The target was a ChrR-like cupin domain-containing protein from Actinomycetes, or possibly one domain of it, and the binder was an antibody Fv. Nothing here was measured: every structure and outcome came from computational prediction.

Target sequence: MTDENSDVWVVQVDEVEAVEVAPGIRRRRLSTTEWASGWLYDFAPGAEWPEVDVHEGEERYYVVSGEFVDRGRRLGPGSYVVFAPGSRHQPRTDTGARMLGISILNR

Starting design: VH: QVQLQQSGPELVRPGASVKISCKASGYTLTNQNRNWVKQRPGQGLEWIGWISPRRGDTKYNEKFKGKATLTVDKSSSTAFMQLSSLTSEDSAVYFCATLDGGYLTYWGQGTTVTVSS VL: DIVMTQAAFSNPVTLGTSASISCRSSKSYDPFDPFFDEYWYLQRPGQSPQLLIYRASKRASGVPDRFSGSGSGTDFALRISRVEAEDVGVYYCGQRDALAITFGTGTKLELK

Modelled complex:
């Protein structure tokens, strides 16, 4: 629930509809502001980002559960990852994983 | 040099099938989804679908389900499209492409398929 | 299903002047969505399409700065300043949503 004139937005992730955006990848939109957007991604076992992901701005993610393989690293729960503008990666998981993603506009 | 090289022109009879190929060269293309696009003479572009060269996953435009079948040979980085039950409406140029935005977009030269009796 | 509509022909232009090509999509562009993108392509006679613009306004590598894209929501435009003979061809807008791609109907750029 959002307030009309709030400078604080709160989202209960369990109330947000998940949508399949690629094979084995479901997404919830958590927030969009003029500066950034937030997403929750659920990867099924064996899922991989469908193409090389090229970042226009800074991207970050936090691994909520499971393990991602990304840029030659295995990243378990609690991993906080920052990608500079222009960076590229293609995350995958062997066993299933969830991440909180944040896209920040480069202006 | 990064390139998508497609197989040569095909002349086929109605009711037959044809299989055309698209080979990637260049380090960055081997992992990119291979998209296929149809263009009939004097007409616009229609997206058919894509296949992941790493995973074999596919996505199809519903219009082309049952008409087009996408496969890949991972060892040669070659994608294939088979068109079945050909009619004159399938006569077109078929492009393969990576369509990943400004850095990773490349088009093959096109393959002309002509269906005639 | 996404529908993208363009006029079949642009107003004819004189070399060295500007041209503008419009596109309307049935689905609104979301610039924050990594699974959603907005494109412009040029197909010169006898050639494969060439990407000009992605993310509605970003020029692809090697594209001259006389090409610019703009728009938001459902309405998009491609502007060509100082039109050159090599700019003759058909311009397609395009949209990608959850990896499915739609092309616009195409607009032919004509010279006077």

Heavy- and light-chain residues carry the prefixes H: and L:, and target residues have none. Numbering is sequential along each chain and follows no antibody scheme.

In the starting design, CDR-L1 lay across the target's strands. L:D30 and L:D33 formed salt bridges with R29 and R27, L:F32 rested on W35, A36, S37 and L105, L:P34 met W39 and W49, and L:F35 sat among V21, Y41, W49 and P50. In CDR-L3, L:A98 touched V21, L:L99 touched A22 and P50, and L:R96 paired with E51. The heavy chain met P23 through H:W50 and H:D57, E48 through H:R54, and E51 through H:N33 and H:D100. Each variant was built on the incumbent, the best design so far, and compared with it.

## Variant 1

With H:N31D, H:Q32Y and H:G101R, the binder likely ranked above the starting design. In CDR-H1, H:N31 had only grazed Q90, and H:Q32 had grazed E51 and V52. Both new residues settled against V52, a nonpolar surface suited to a tyrosine ring. H:R101, in CDR-H3, made no lasting contact, but the unfavorable approach of H:D100 to E51 disappeared, and L:K58 paired with E56. Credit could not be divided, and all three replacements were carried forward.

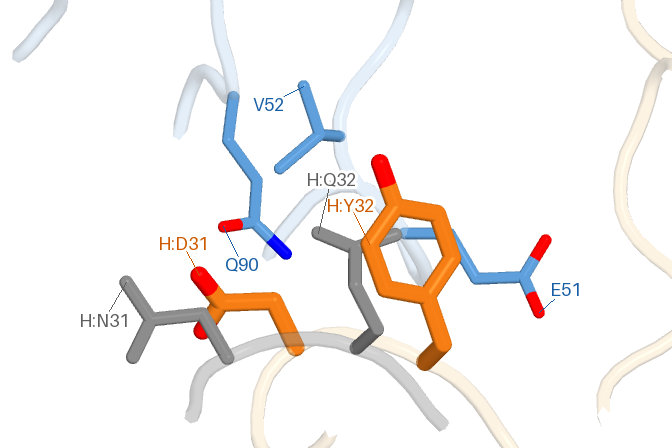
H:N31D and H:Q32Y near E51, V52 and Q90, with old side chains gray, new ones orange and target residues blue. In every panel, a dashed line is a polar contact in that particular model; some don't hold up in repeat predictions, and the text doesn't count them.

## Variant 2

In the H:D31S and L:F32Q variant, the predicted interaction was greatly weakened. Serine lost the V52 contact. Glutamine hydrogen-bonded to S37 and kept L105 but gave up W35, A36 and S103, plausibly a poor trade on a largely nonpolar patch. CDR-H2 also lost links to E48 and Q90.

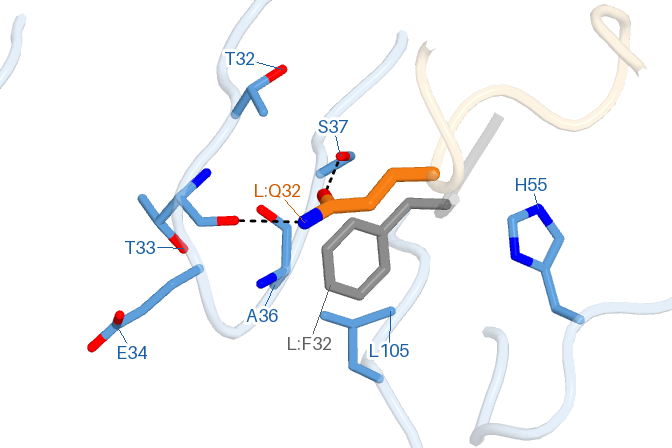
L:F32Q near A36, S37 and L105.

## Variant 3

The binder with L:A98W was expected to bind less avidly than the incumbent. Alanine had touched only V21, while tryptophan also reached A22, R27, Y41, W49 and P50. However, H:W50 and H:D57 both came off P23, suggesting that the bulky ring shifted the heavy chain.

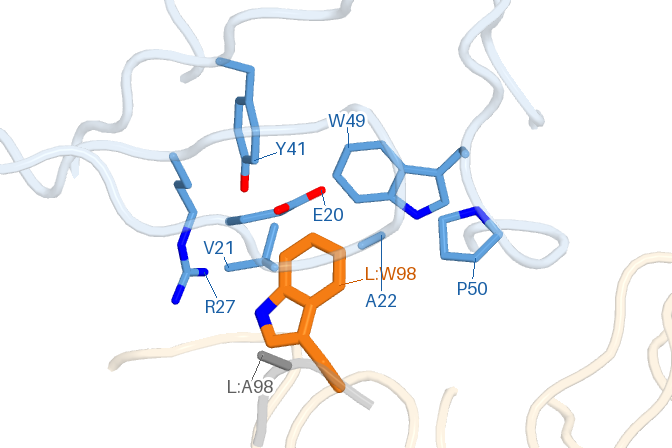
L:A98W among V21, A22, R27, Y41, W49 and P50.

## Variant 4

With H:D57I and L:P34V, the binder likely ranked below the incumbent. Isoleucine kept the aspartate's contact with P23, while valine held W49 but lost W39. Proline's rigid ring may have helped shape CDR-L1, though either replacement could have been responsible.

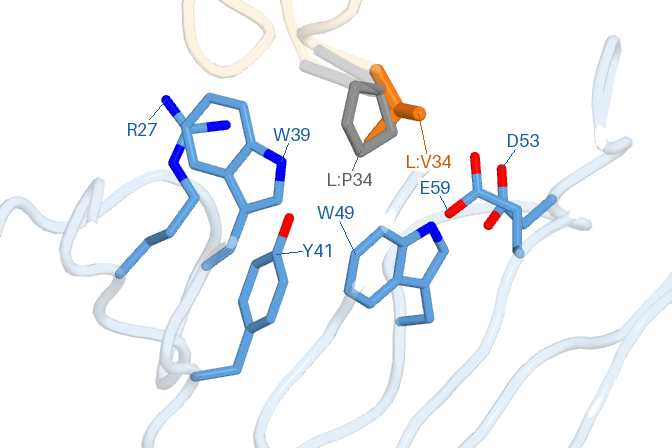
L:P34V near W39, Y41 and W49.

## Variant 5

In the L:P34W variant, the modelled interaction was weakened. Tryptophan kept W49, reached P50, E51 and D53, and hydrogen-bonded to D53. Like valine, it abandoned W39, so proline's fit there, or its restraint of the loop, seemed to outweigh a wider reach.

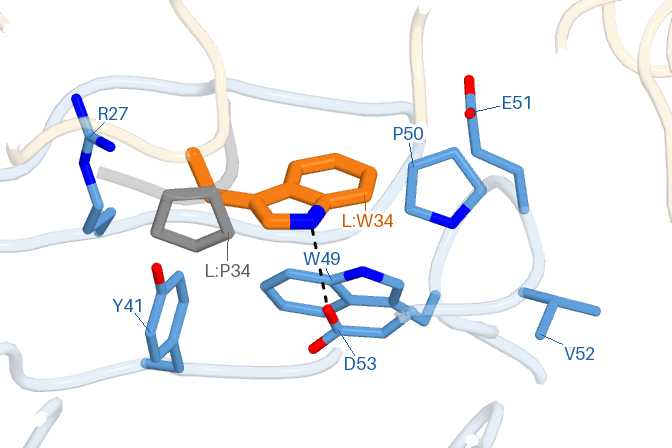
L:P34W beside W49, P50, E51 and D53.

## Variant 6

The binder with H:R55Y and L:D30E was expected to bind far less avidly than the incumbent. H:R55 had paired with E48, lain against P50 and hydrogen-bonded to its backbone, while L:D30 had paired with R29. The variant could not be placed reliably, so its contacts were unknown. Tyrosine removed a complementary charge whereas glutamate kept one, making H:R55Y the likelier cause.

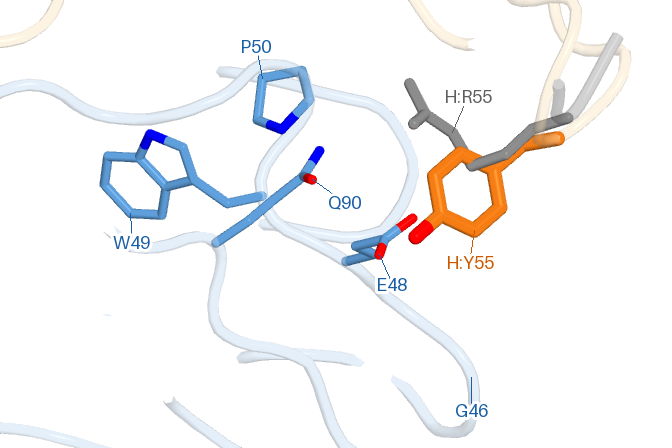
H:R55Y near E48, W49 and P50, with the variant laid onto the earlier design's pose.

## Variant 7

With H:L104Y, the binder likely ranked above the incumbent. This CDR-H3 leucine had made no consistent contact, whereas tyrosine hydrogen-bonded to R88. Its length and hydroxyl apparently turned an idle position into a partner for the arginine. The replacement was carried forward.

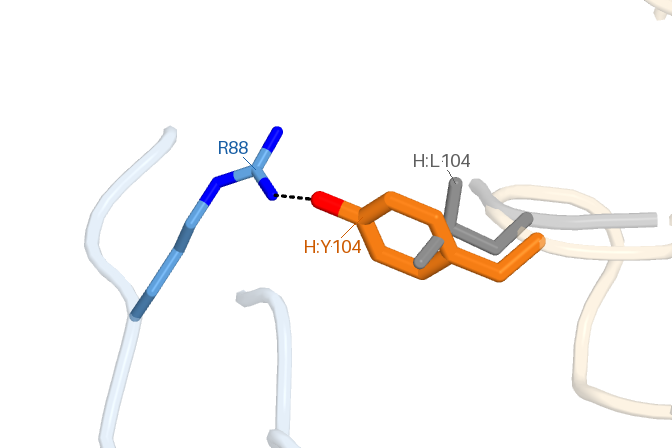
H:L104Y beside R88.

## Variant 8

In the H:Y104N and L:F35H variant, the predicted interaction was weakened. The shorter asparagine only brushed R88. Histidine hydrogen-bonded to R27 and Y41 and stayed against Y41 and W49, but lost the phenylalanine's contacts with V21 and P50. Shorter reach, a more polar ring in a hydrophobic pocket, or both could explain the decline.

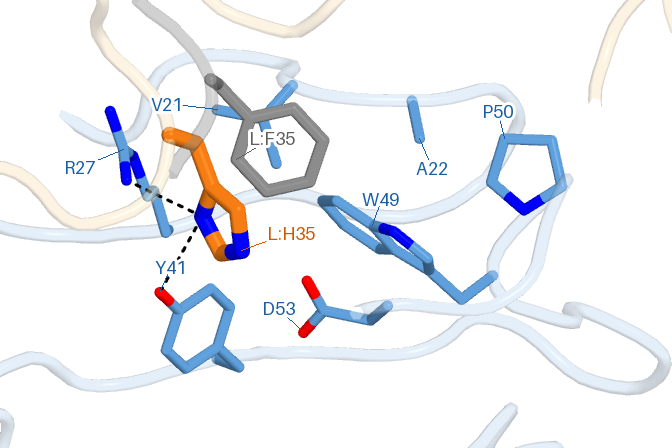
L:F35H among V21, R27, Y41, W49 and P50.

## Variant 9

The binder with H:R54S, L:D33G and L:L99I was expected to bind much less avidly than the incumbent. No dependable pose emerged. The replacements removed the charges that had paired with E48 and R27, stripped away a side chain lying on W39, and reshaped the one against A22 and P50. Losing both salt bridges was a plausible cause, but no replacement was isolated.

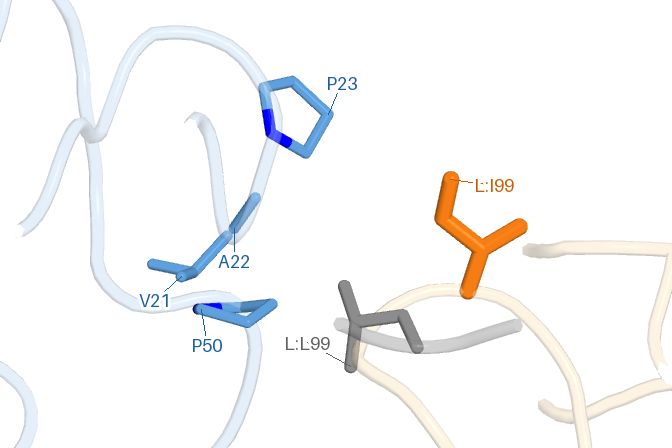
L:L99I near V21, A22, P23 and P50.

## Variant 10

With H:D57N, the binder likely ranked far below the incumbent. The CDR-H2 aspartate had rested against P23; asparagine left the target, and L:L99 lost A22. The two side chains are similar in size, so the carboxylate may have helped position this loop, although it had no salt bridge to the target.

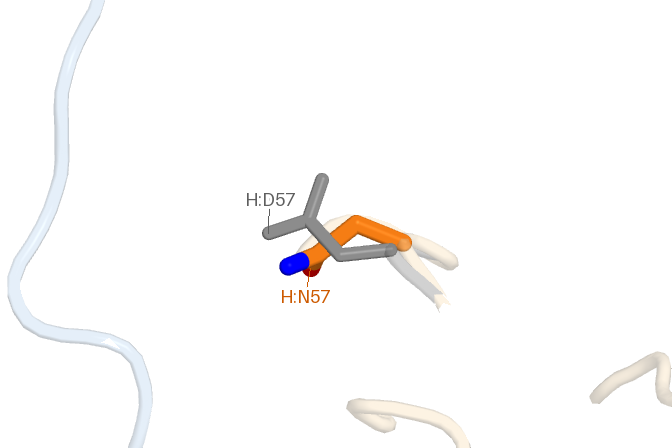
H:D57N, with the old binder laid onto the new pose and no target residue close enough to be drawn.

## Variant 11

In the L:D30E variant, the modelled interaction was preserved at about the incumbent's level. The longer acid kept the R29 salt bridge. Elsewhere, L:F35 reached R27, H:D31 reached Q90, and the L:F32 backbone hydrogen-bonded to S37, without net benefit. The incumbent stayed, and this tolerance pointed further toward H:R55Y as the problem in variant 6.

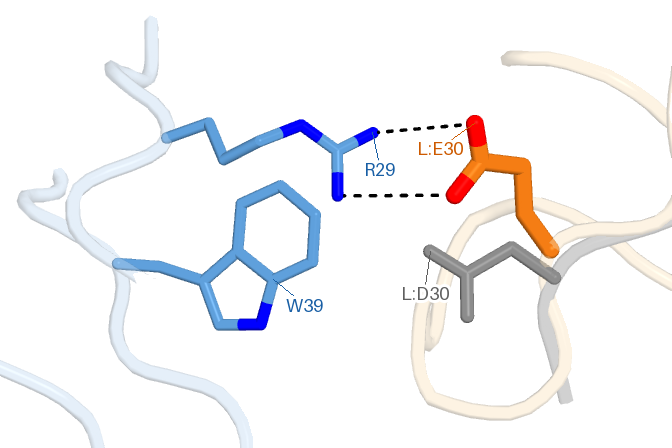
L:D30E near R29 and W39.

## Variant 12

The binder with L:D30E and L:F32L was expected to bind more avidly than the incumbent. Glutamate again paired with R29. Leucine kept A36 and L105, gave up the phenylalanine's packing with W35 and S37, and hydrogen-bonded to S37 through its backbone. Since L:D30E alone had been neutral, leucine appeared to make the difference, at least alongside glutamate. The backbone bond had also appeared in variant 11, so a better fit of the smaller hydrophobic side chain was the likelier reason. Both replacements were carried forward.

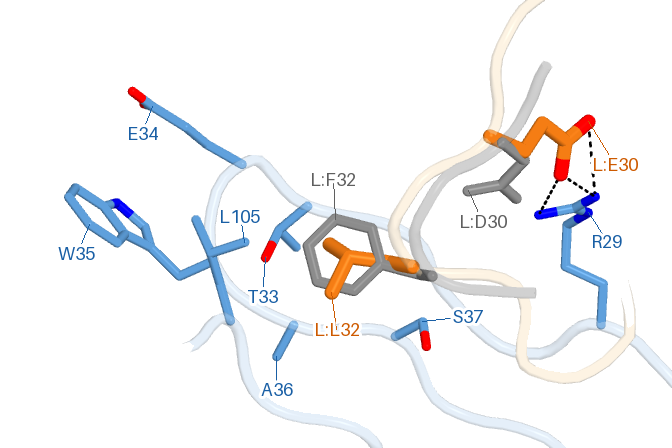
L:F32L and L:D30E near R29, W35, A36, S37 and L105.

## Variant 13

With H:R55Y, H:D57S and L:F35L, the binder likely ranked far below the incumbent. Tyrosine lay against E48, which the arginine by now only skimmed. Serine lost P23, and leucine kept V21, R27 and W49 but lost Y41 and P50, probably underfilling the aromatic pocket. H:D100 also drifted back toward the like-charged E51. Any of the replacements could have contributed.

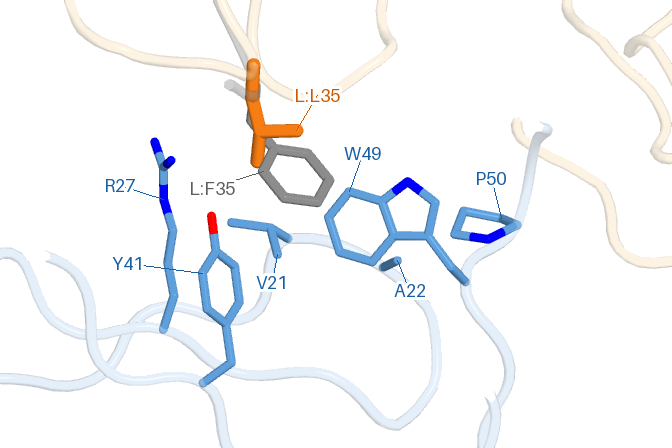
L:F35L among V21, R27, Y41, W49 and P50.

## Variant 14

In the H:D57N variant of the newer incumbent, the predicted interaction was sharply weakened. Asparagine kept only a marginal contact with P23. This repeated the outcome of variant 10, although so small a contact change did not explain so large a drop.

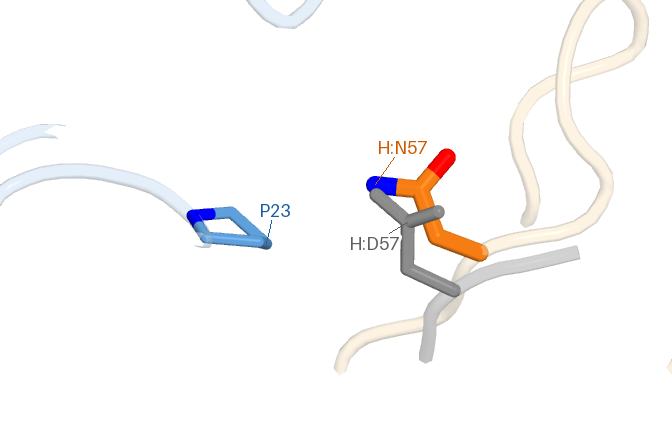
H:D57N near P23.

## Variant 15

The binder with H:N33G, H:Y103D and L:K58N was expected to bind about as avidly as the incumbent. Glycine lost the packing and backbone hydrogen bond that H:N33 had made with E51. Aspartate lost the tyrosine's contact with V54, and L:N58 stayed as peripheral to E56 as the lysine had become. New contacts, from H:Y32 to R88, H:W50 to P50 and H:R55 to E48, may have compensated. The incumbent stayed.

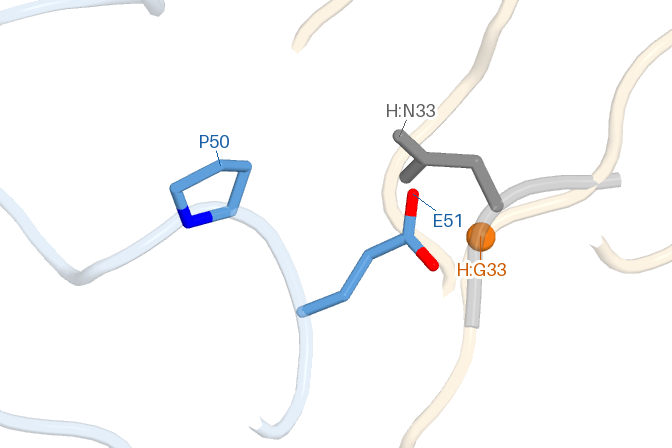
H:N33G beside P50 and E51.

## Variant 16

With H:D57N and H:D100N, the binder likely ranked below the incumbent. H:N100 hydrogen-bonded to E51, which the aspartate had scarcely reached, and a neutral amide suits an acidic neighbor. It may have softened the cost of H:D57N. H:N57 stayed against P23 this time, so losing that contact could not be the whole reason asparagine fared poorly.

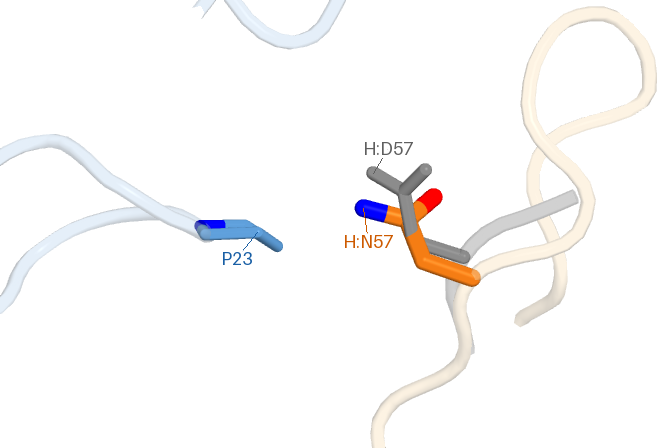
H:D57N beside P23.

## Variant 17

In the H:R55N, H:D57N and H:Y104G variant, the computed interaction was weakened. H:N55 remained at the fringe of E48, and H:N57 kept P23. Glycine removed the hydrogen bond to R88, and H:Y32 came off E51. The decline fitted the earlier results at H:57 and H:104 but could not be assigned to either.

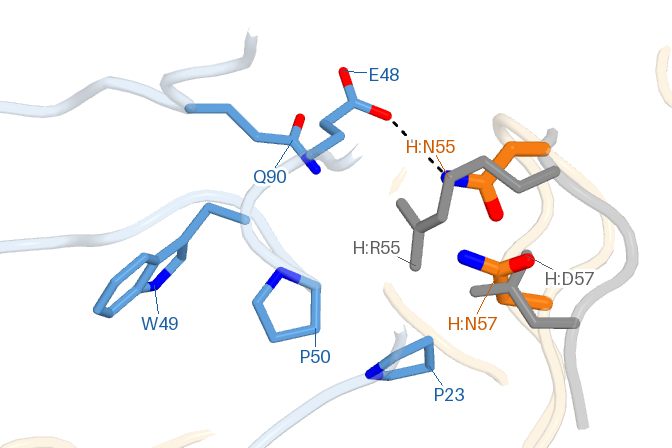
H:R55N and H:D57N near P23, E48 and P50.

## Variant 18

The binder with H:D100V, L:L32I and L:L99V was expected to bind far less avidly than the incumbent. H:V100 pressed a nonpolar group against the charged E51, and L:V99 retained A22 and P50. Isoleucine kept L105 and met S37 and S103, but lost A36 and the backbone hydrogen bond. H:W50 and H:D57 both left P23. Branching close to the backbone may have disturbed the loops, though the replacements were not separated.

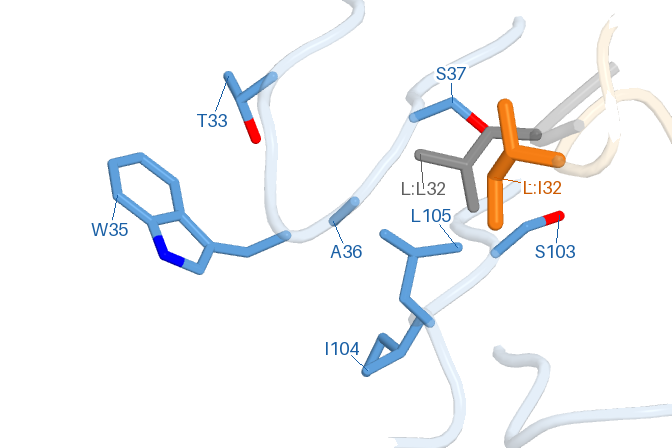
L:L32I near A36, S37, S103 and L105.

## The final design and what the target favored

The best design was variant 12, predicted to bind far better than the start and with a confidently modelled interface. It carried H:N31D, H:Q32Y, H:G101R, H:L104Y, L:D30E and L:F32L.

Final design: VH: QVQLQQSGPELVRPGASVKISCKASGYTLTDYNRNWVKQRPGQGLEWIGWISPRRGDTKYNEKFKGKATLTVDKSSSTAFMQLSSLTSEDSAVYFCATLDRGYYTYWGQGTTVTVSS VL: DIVMTQAAFSNPVTLGTSASISCRSSKSYEPLDPFFDEYWYLQRPGQSPQLLIYRASKRASGVPDRFSGSGSGTDFALRISRVEAEDVGVYYCGQRDALAITFGTGTKLELK

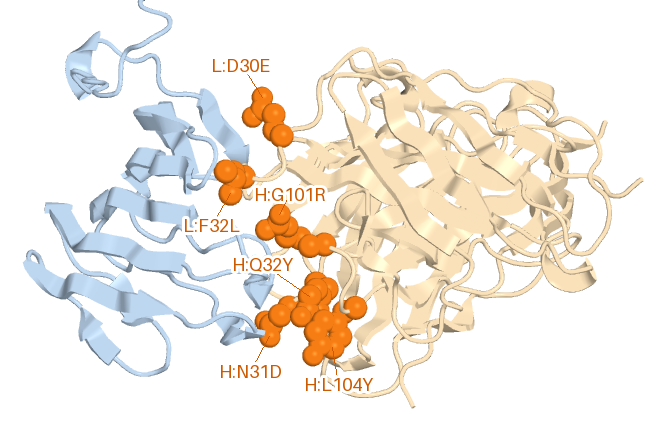
The whole final complex, with the target pale blue, the binder pale orange and side chains that differ from the start as orange spheres.

The predictions favored a CDR-L1 that combined acids with well-fitted hydrophobic residues: either acid at L:30 for R29, aspartate at L:33 for R27, leucine at L:32 against A36 and L105, and proline at L:34 on W39. Phenylalanine at L:35 filled the pocket of V21, Y41, W49 and P50, though its alternatives were tested only in combinations. Beside it, CDR-L3 kept a small residue at L:98, leucine at L:99 against A22 and P50, and arginine at L:96 for E51.

On the heavy chain, the favored design placed H:D31 and H:Y32 against V52, H:R54 opposite E48 and H:W50 on P23. The best-supported preferences were tyrosine at H:104, reaching R88, and aspartate at H:57, where every variant with a replacement fared worse. H:N33, H:Y103 and L:K58 seemed more negotiable.

The predictions argued against tryptophan at L:34 or L:98 and asparagine at H:57. Less directly, they disfavored tyrosine at H:55, polar residues at L:32 or L:35, and removing the charges facing R27 and E48. Added contacts did not reliably help when they came at the expense of those with P23 or W39.